Biochemist: The target is acyl carrier protein from Alphaproteobacteria: MNMDTVSERMSRVMAAKMQVAPDRITSSARLDELGATSIDMVETIMALEDEFKVEIPDAAAEKFHTVGDVEAFLSSRERMKRESSETAPGPNLAR

The starting nanobody, numbered sequentially along its chain, is: EVQLVESGGGVVQPGGSLRLSCVASRIDVSLRPIAWYRQTPGNQRDWLATISSLGRLRYADSVKGRFTVSRDNAKNTVYLQMNSLRPEDTALYYCRDIIRGYWGQGTLVTVSS

The two are predicted to dock like this:
């Protein structure tokens, strides 16, 4: 098991960019309730892209309403990255 | 600490072009995402475009096809090439280091006949 989950990494970035306590960043929390302005959201998206080294298309970002939506997207992209690295024997013990 | 300085703003007729510069200090623009924003009077700042540390470019729909971001690593500078300018592009333009959250002071672009 990873000690730094997608959720933990996502929450750290969101807390920093939205200036909210990490315990407010729960899966059901609504992004507009976290007090994020539109600029905070754009910046949070870009910071998440940098943290996870993935692209978040505008079409996907428009569908984000809760923290859980963001987490689901990032988890999916992390899984796809693992699958695309299958040219090696696979990271059986990625720790 | 990071400093970003925008320049290149001015007055231009509709249909004209301008190139804005964002010169950075104390960071390497090739190693972090840099974005362009603008603010019109009485409104919030709008995101326009980003160049990621990997060189990926993104544009807001309102400027796609008219604006182009580029980077000159030797000069530690990010550019915004603005073509086919319209009166609604009149704004104060900022660049920003997304990760550190720093803003430049802005450069004014006025598009008017």
């Amino acid at each position: 098991m990873n000690m730094d989950t997608v959720s933990e990494r996502m929450s750290r970035v969101m807390a920093a960019k939205m200036q909210v306590a990490p315990d407010r960043i729960t899966s059901s929390a609504r992004l507009d309730e976290l007090g994020a302005t539109s600029i905070d959201m754009v910046e949070t998206i870009m910071a998440l892209e940098d943290e996870f080294k993935v692209e978040i298309p505008d079409a996907a970002a428009e569908k984000f309403h809760t923290v859980g939506d963001v987490e689901a997207f990032l988890s999916s992209r992390e899984r796809m990255k693992r699958e695309s690295s299958e040219t090696a024997p696979g990271p059986n013990l990625a720790r | 600490e990071v400093q970003l300085v925008e320049s290149g703003g001015g007055v231009v007729q509709p249909g004209g072009s301008l190139r804005l510069s964002c010169v950075a200090s104390r960071i390497d623009v090739s190693l972090r995402p840099i974005a362009w924003y603008r603010q019109t009077p009485g409104n919030q700042r709008d995101w326009l475009a980003t160049i990621s540390s990997l060189g990926r470019l993104r544009y807001a729909d309102s400027v796609k096809g008219r604006f182009t971001v580029s980077r000159d690593n030797a000069k530690n500078t990010v550019y915004l090439q603005m073509n086919s300018l319209r009166p609604e592009d009149t704004a104060l333009y900022y660049c920003r280091d997304i990760i550190r959250g720093y803003w430049g002071q802005g450069t004014l672009v006025t598009v008017s006949s």

Structural biologist: All structures and binding changes here are computed predictions, not measurements.

Biochemist: The binder's Leu54, in CDR2, has no steady target contact. True or false: L54W weakens predicted binding.

Structural biologist: False; predicted binding barely shifts, so the starting design remains the running best. Trp54 lies against the target's Glu49, Asp50, Lys53 and Val54, but these contacts bring no clear benefit.

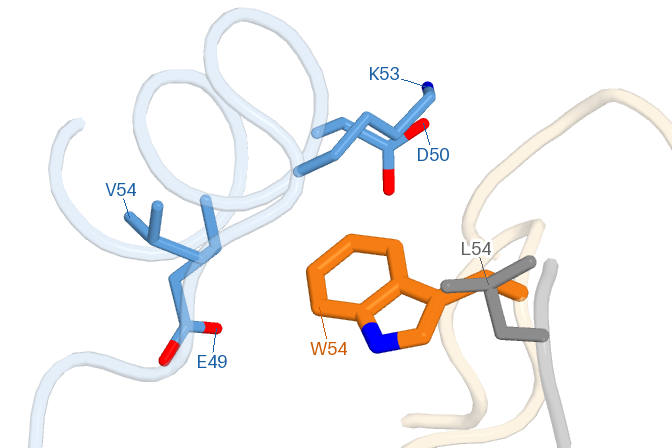
L54W, with the old side chain gray, the new one orange, and target Glu49, Asp50, Lys53 and Val54 blue. Here and below, any dashes link polar atoms that lie close in one sampled model; some don't hold up in repeat predictions, and the text doesn't count them.

Biochemist: Ser52, in the same loop, also lacks a steady partner. Would S52N be a stronger or weaker candidate?

Structural biologist: Stronger, the predictions suggest, and it becomes the running best. Asn52 only grazes target Glu49. Binder Arg58 gains contact with target Met46, while binder Trp103 loses target Ile39, so the contacts offer no clear explanation.

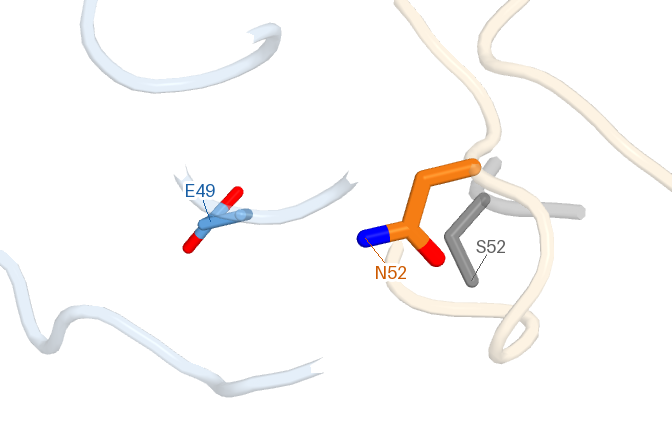
S52N beside target Glu49.

Biochemist: Pro33 in CDR1 rests on target Asp50, and binder Leu54 now brushes target Lys53. Ile98 in CDR3 meets target Glu43 and Met46, its backbone hydrogen-bonding to Lys17. Is P33L/L54W/I98L expected to enhance or reduce affinity?

Structural biologist: It is expected to enhance it, and all three replacements carry forward. Leu33 reaches target Met46 as well as Asp50, and Leu98 keeps isoleucine's partners. Trp54 hydrogen-bonds to the target's Glu49 backbone and covers Lys53, Val54 and Glu55, while binder Ser53 gains hydrogen bonds to target Asp50. A closer fit along the helix and adjoining loop may help, though no single replacement can take the credit.

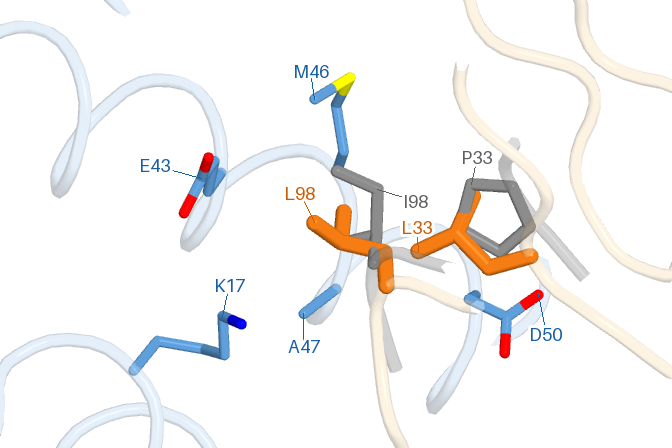
I98L and P33L with target Lys17, Glu43, Met46 and Asp50.

Biochemist: Suppose W54R replaces that tryptophan, which lies across the target loop. It would impair recognition. True?

Structural biologist: True, predicted recognition is impaired, so tryptophan stays. Arg54 touches target Lys53 and bonds to the Val54 backbone, but the bond to Glu49 disappears, as do binder Ser53's bonds to target Asp50. The broad indole ring may position CDR2 better than a flexible, charged chain.

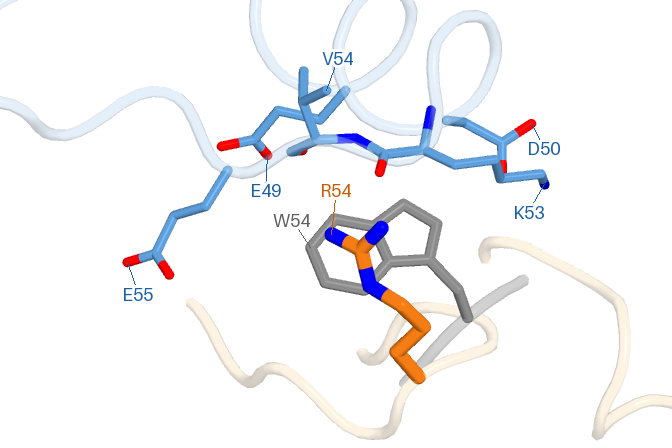
W54R near target Glu49, Lys53, Val54 and Glu55.

Biochemist: In CDR2, Thr50 touches target Met46, and Arg56 forms salt bridges with target Glu49 and Glu55. Binder Arg58 pairs with target Glu49 and Asp58, also contacting Met46 and the Ile56 backbone. True or false: T50A/R56L/R58K makes a weaker binder.

Structural biologist: False, it is predicted to be stronger and becomes the running best. Ala50 scarcely reaches target Met46, Leu56 lies against target Glu49 and Glu55, and Lys58 keeps the bridge to target Glu49 and the hydrogen bond to Ile56. Smaller side chains may fit well enough to offset the lost salt bridges, but their contributions cannot be separated.

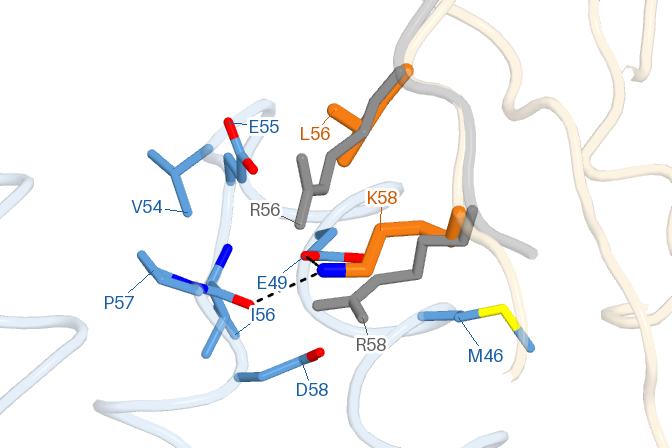
R58K and R56L with target Glu49, Glu55, Ile56 and Asp58.

Biochemist: Binder Leu33 contacts target Met46 and Asp50, and Trp54 contacts target Glu49, Lys53 and Val54. Arg96 in CDR3 bridges to target Glu43, near the like-charged Lys17. Would L33Y/W54Y/R96A be a stronger or weaker candidate?

Structural biologist: Far weaker, by prediction. This mutant cannot be placed reliably on the target, so its contacts and the responsible replacement are unknown.

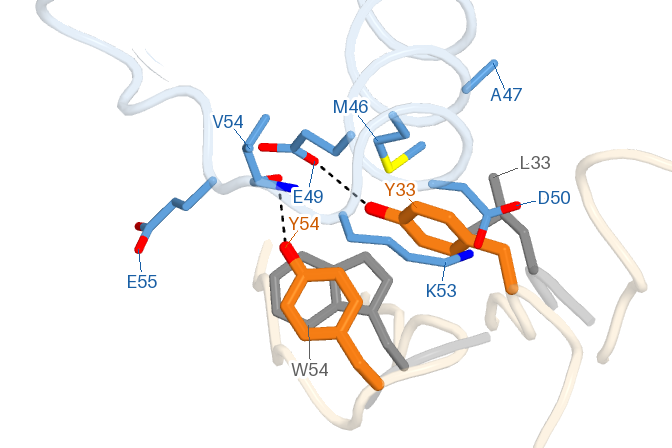
W54Y and L33Y with target Met46, Glu49, Asp50 and Lys53.

Biochemist: L33R/S53E/R96V changes the same leucine and arginine, plus binder Ser53, which hydrogen-bonds to target Asp50. Is it expected to enhance or reduce affinity?

Structural biologist: It is expected to reduce it greatly, and no dependable arrangement emerges. Glutamate might repel target Asp50, and arginine might suit Met46 poorly, but both ideas are conjecture.

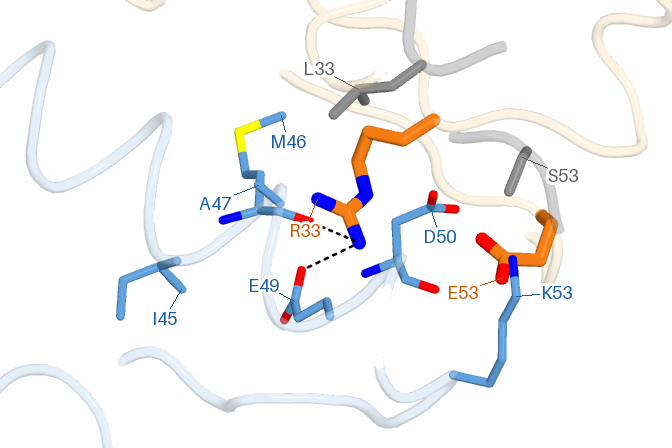
L33R and S53E with target Met46, Glu49 and Asp50.

Biochemist: Binder Asn52 and Ser53 both meet target Asp50, while Leu98 contacts target Lys17 and Glu43. N52R/S53T/L98I would impair recognition. True?

Structural biologist: True, modelled recognition suffers badly, leaving the binding geometry uncertain. Earlier designs accommodate Ile98, so crowding in CDR2 is a plausible cause.

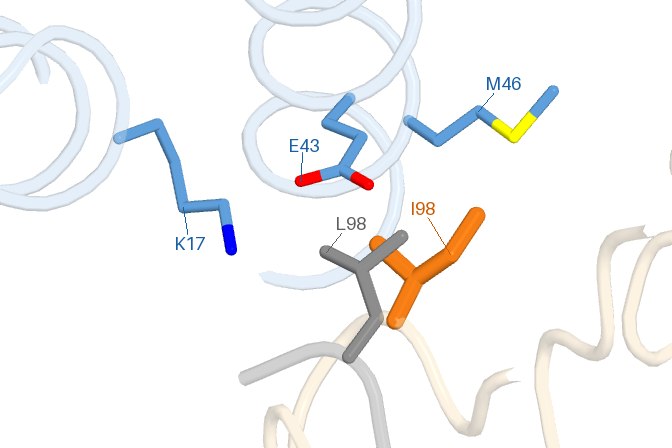
L98I with target Lys17, Glu43 and Met46.

Biochemist: Take binder Leu98 alone, resting on target Glu43 with its backbone bonded to Lys17. True or false: L98D weakens binding.

Structural biologist: True, predicted binding becomes much weaker. Asp98 keeps the backbone bond but loses the packing, and binder Leu33 loses target Asp50. A short carboxylate probably fills the space poorly and is unwelcome near a glutamate.

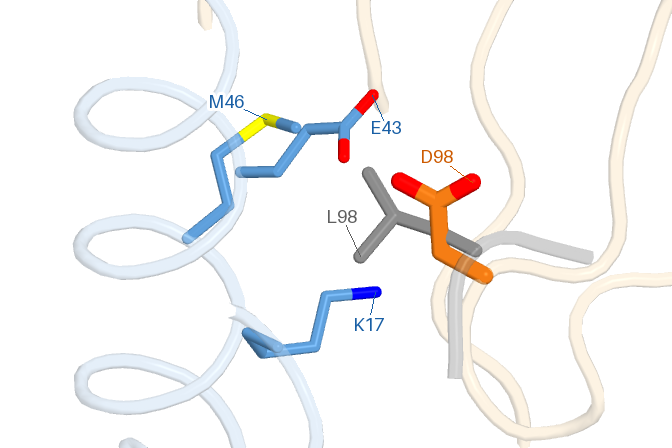
L98D with target Lys17, Glu43 and Met46.

Biochemist: Binder Leu33 sits on target Met46 and Asp50, while Lys58 and Arg96 bridge to target Glu49 and Glu43, respectively. Would L33D/K58N/R96T be a stronger or weaker candidate?

Structural biologist: Much weaker in the predictions, with no trustworthy placement. Removing positive charges and adding a negative one probably suits this acidic surface poorly.

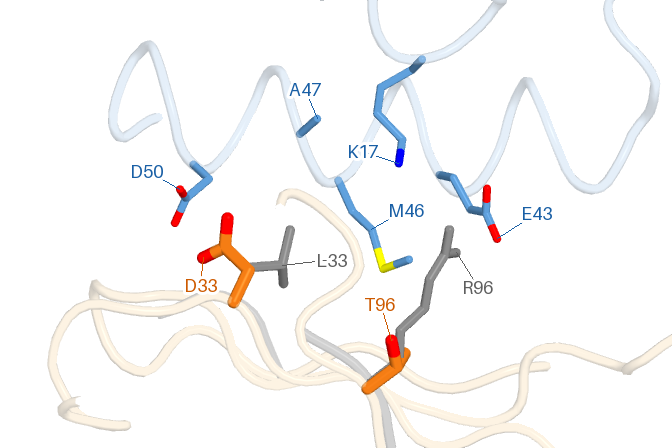
L33D and R96T, laid onto the earlier design's pose, with target Glu43, Met46 and Asp50.

Biochemist: L33T/L56V/L98E replaces the leucines lying on target Met46 and Asp50, on Glu49 and Glu55, and on Glu43. Should we expect enhanced or reduced affinity?

Structural biologist: Expect it to be sharply reduced. The new contacts cannot be assigned, though another acid at binder position 98 echoes L98D, and the smaller side chains elsewhere may sacrifice packing.

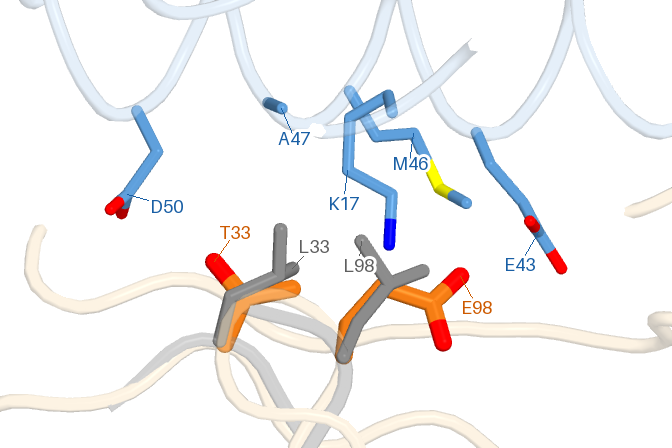
L33T and L98E, superimposed on the earlier design's pose, with target Lys17, Glu43, Met46 and Asp50.

Biochemist: Binder Arg96 pairs with target Glu43 but lies near Lys17. R96Q alone would impair recognition. True?

Structural biologist: Not true; predicted recognition stays steady, and the running best keeps arginine. Gln96 only skims target Glu43. Relief from repulsion by Lys17 may balance the lost salt bridge.

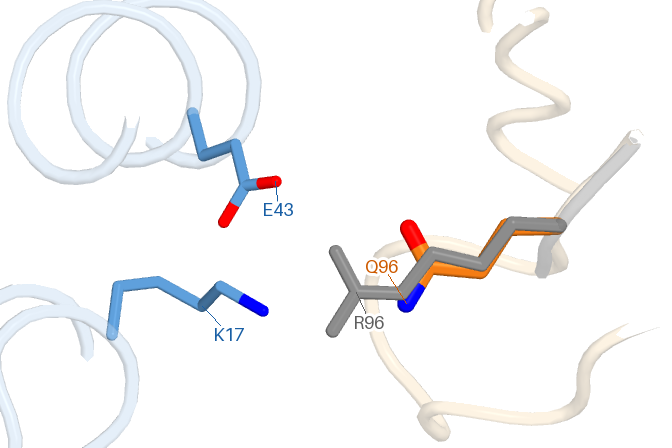
R96Q with target Lys17 and Glu43.

Biochemist: Binder Leu56 touches target Glu49 and Glu55, Lys58 holds target Glu49 and Ile56, and Leu98 meets target Lys17 and Glu43. True or false: L56Y/K58R/L98N makes a weaker binder.

Structural biologist: True, it is computed to be far weaker. Tyr56 keeps leucine's partners and Arg58 adds target Met46 and Asp58, but Asn98 loses both the backbone bond and the packing. Binder Ile99 also loses target Ala47. Loosening of CDR3 is the likeliest cause, although this mutant does not isolate it.

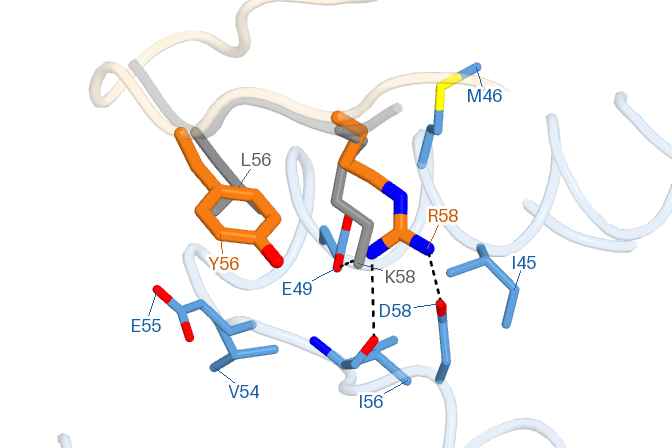
K58R and L56Y with target Met46, Glu49, Glu55 and Asp58.

Biochemist: Binder Leu33 and Asn52 share target Asp50, and Trp54 covers target Lys53 and Val54. Would L33P/N52S/W54S be a stronger or weaker candidate?

Structural biologist: Far weaker, according to the predictions, with no convincing bound arrangement. Restoring two starting residues while shrinking the tryptophan probably removes too much contact surface.

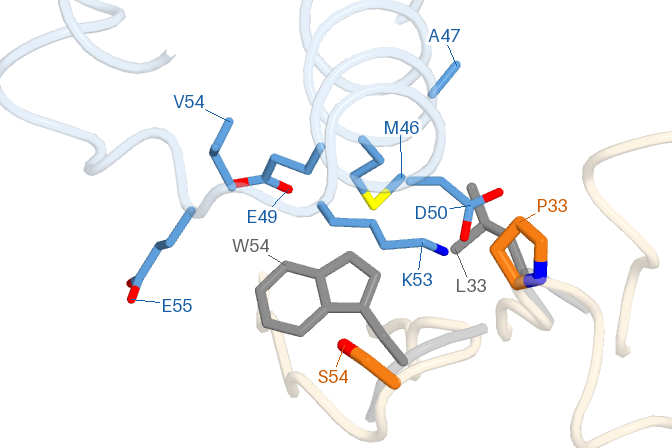
W54S and L33P, overlaid on the earlier design's pose, with target Met46, Asp50, Lys53 and Val54.

Biochemist: Binder Trp54, Leu56 and Lys58 all contact target Glu49 and the loop beyond it. Is W54E/L56R/K58R expected to enhance or reduce affinity?

Structural biologist: It is expected to reduce it. Glu54 hardly reaches target Lys53, Arg56 rests on target Glu55, and Arg58 bridges to target Glu49 and Asp58. Binder Asn52 and Ser53 both lose target Asp50. As with W54R, removing the indole may unsettle its neighbours, though the arginines could contribute.

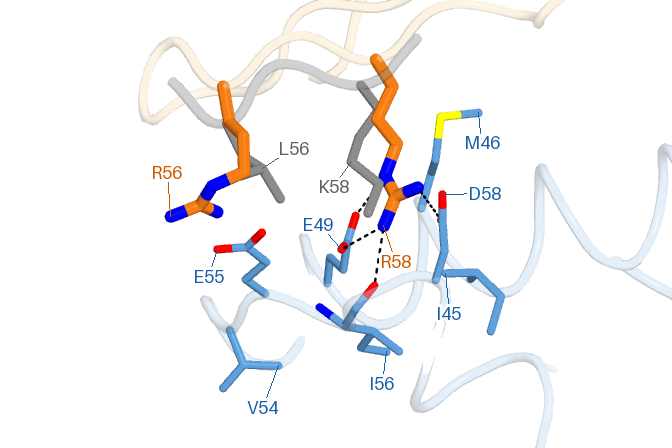
K58R and L56R with target Glu49, Glu55, Ile56 and Asp58.

Biochemist: Binder Ser53 bonds to target Asp50, Trp54 to the target's Glu49 backbone, and Leu98 rests on target Glu43. S53T/W54Y/L98K would impair recognition. True?

Structural biologist: True, predicted recognition is severely impaired, and the interface is too uncertain to describe. Disturbing CDR2 and CDR3 together may outweigh any attraction between lysine and target Glu43.

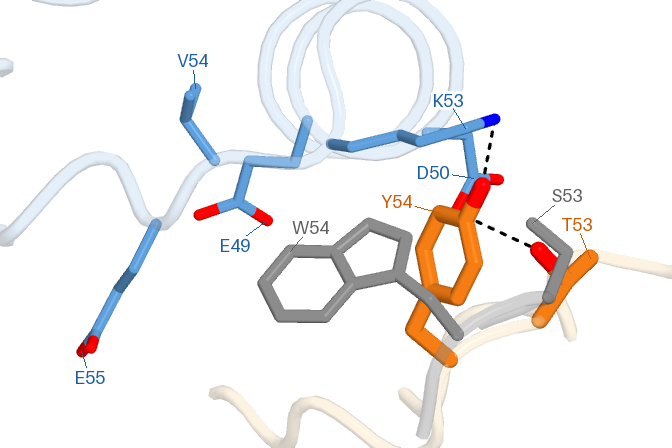
W54Y and S53T with target Glu49, Asp50, Lys53 and Val54.

Biochemist: Which design comes out best overall?

Structural biologist: The P33L/T50A/S52N/L54W/R56L/R58K/I98L mutant, which has a confidently modelled interface and is predicted to bind far better than the start: EVQLVESGGGVVQPGGSLRLSCVASRIDVSLRLIAWYRQTPGNQRDWLAAINSWGLLKYADSVKGRFTVSRDNAKNTVYLQMNSLRPEDTALYYCRDLIRGYWGQGTLVTVSS

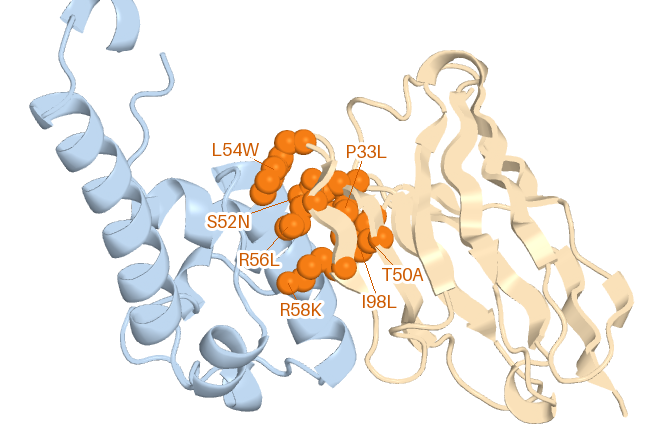
The final complex, with the target pale blue, the binder pale orange, and side chains that differ from the start as orange spheres.

Biochemist: What does this target want from a binder?

Structural biologist: The predictions favor nonpolar packing and well-placed hydrogen bonds along its acidic helix. That means binder Leu33 over target Met46 and Asp50, and leucine or isoleucine at binder position 98 against target Glu43. In the framework, Trp47 covers target Ile39, Val42 and Met46, and Tyr37 bonds to target Glu43, though neither is varied.

In CDR2 they favor the small polar Asn52 and Ser53 at target Asp50, Trp54 across the adjoining loop, and Leu56 and Lys58 around target Glu49, together with binder Ala50. Context matters: Trp54 adds little to the starting design, yet replacing it later costs predicted affinity.

Extra salt bridges are not reliably rewarded, and binder position 96 tolerates glutamine. The predictions argue against an acid at binder position 98, and against combinations that trade away Leu33, Trp54 or Leu98 for polar or charged side chains.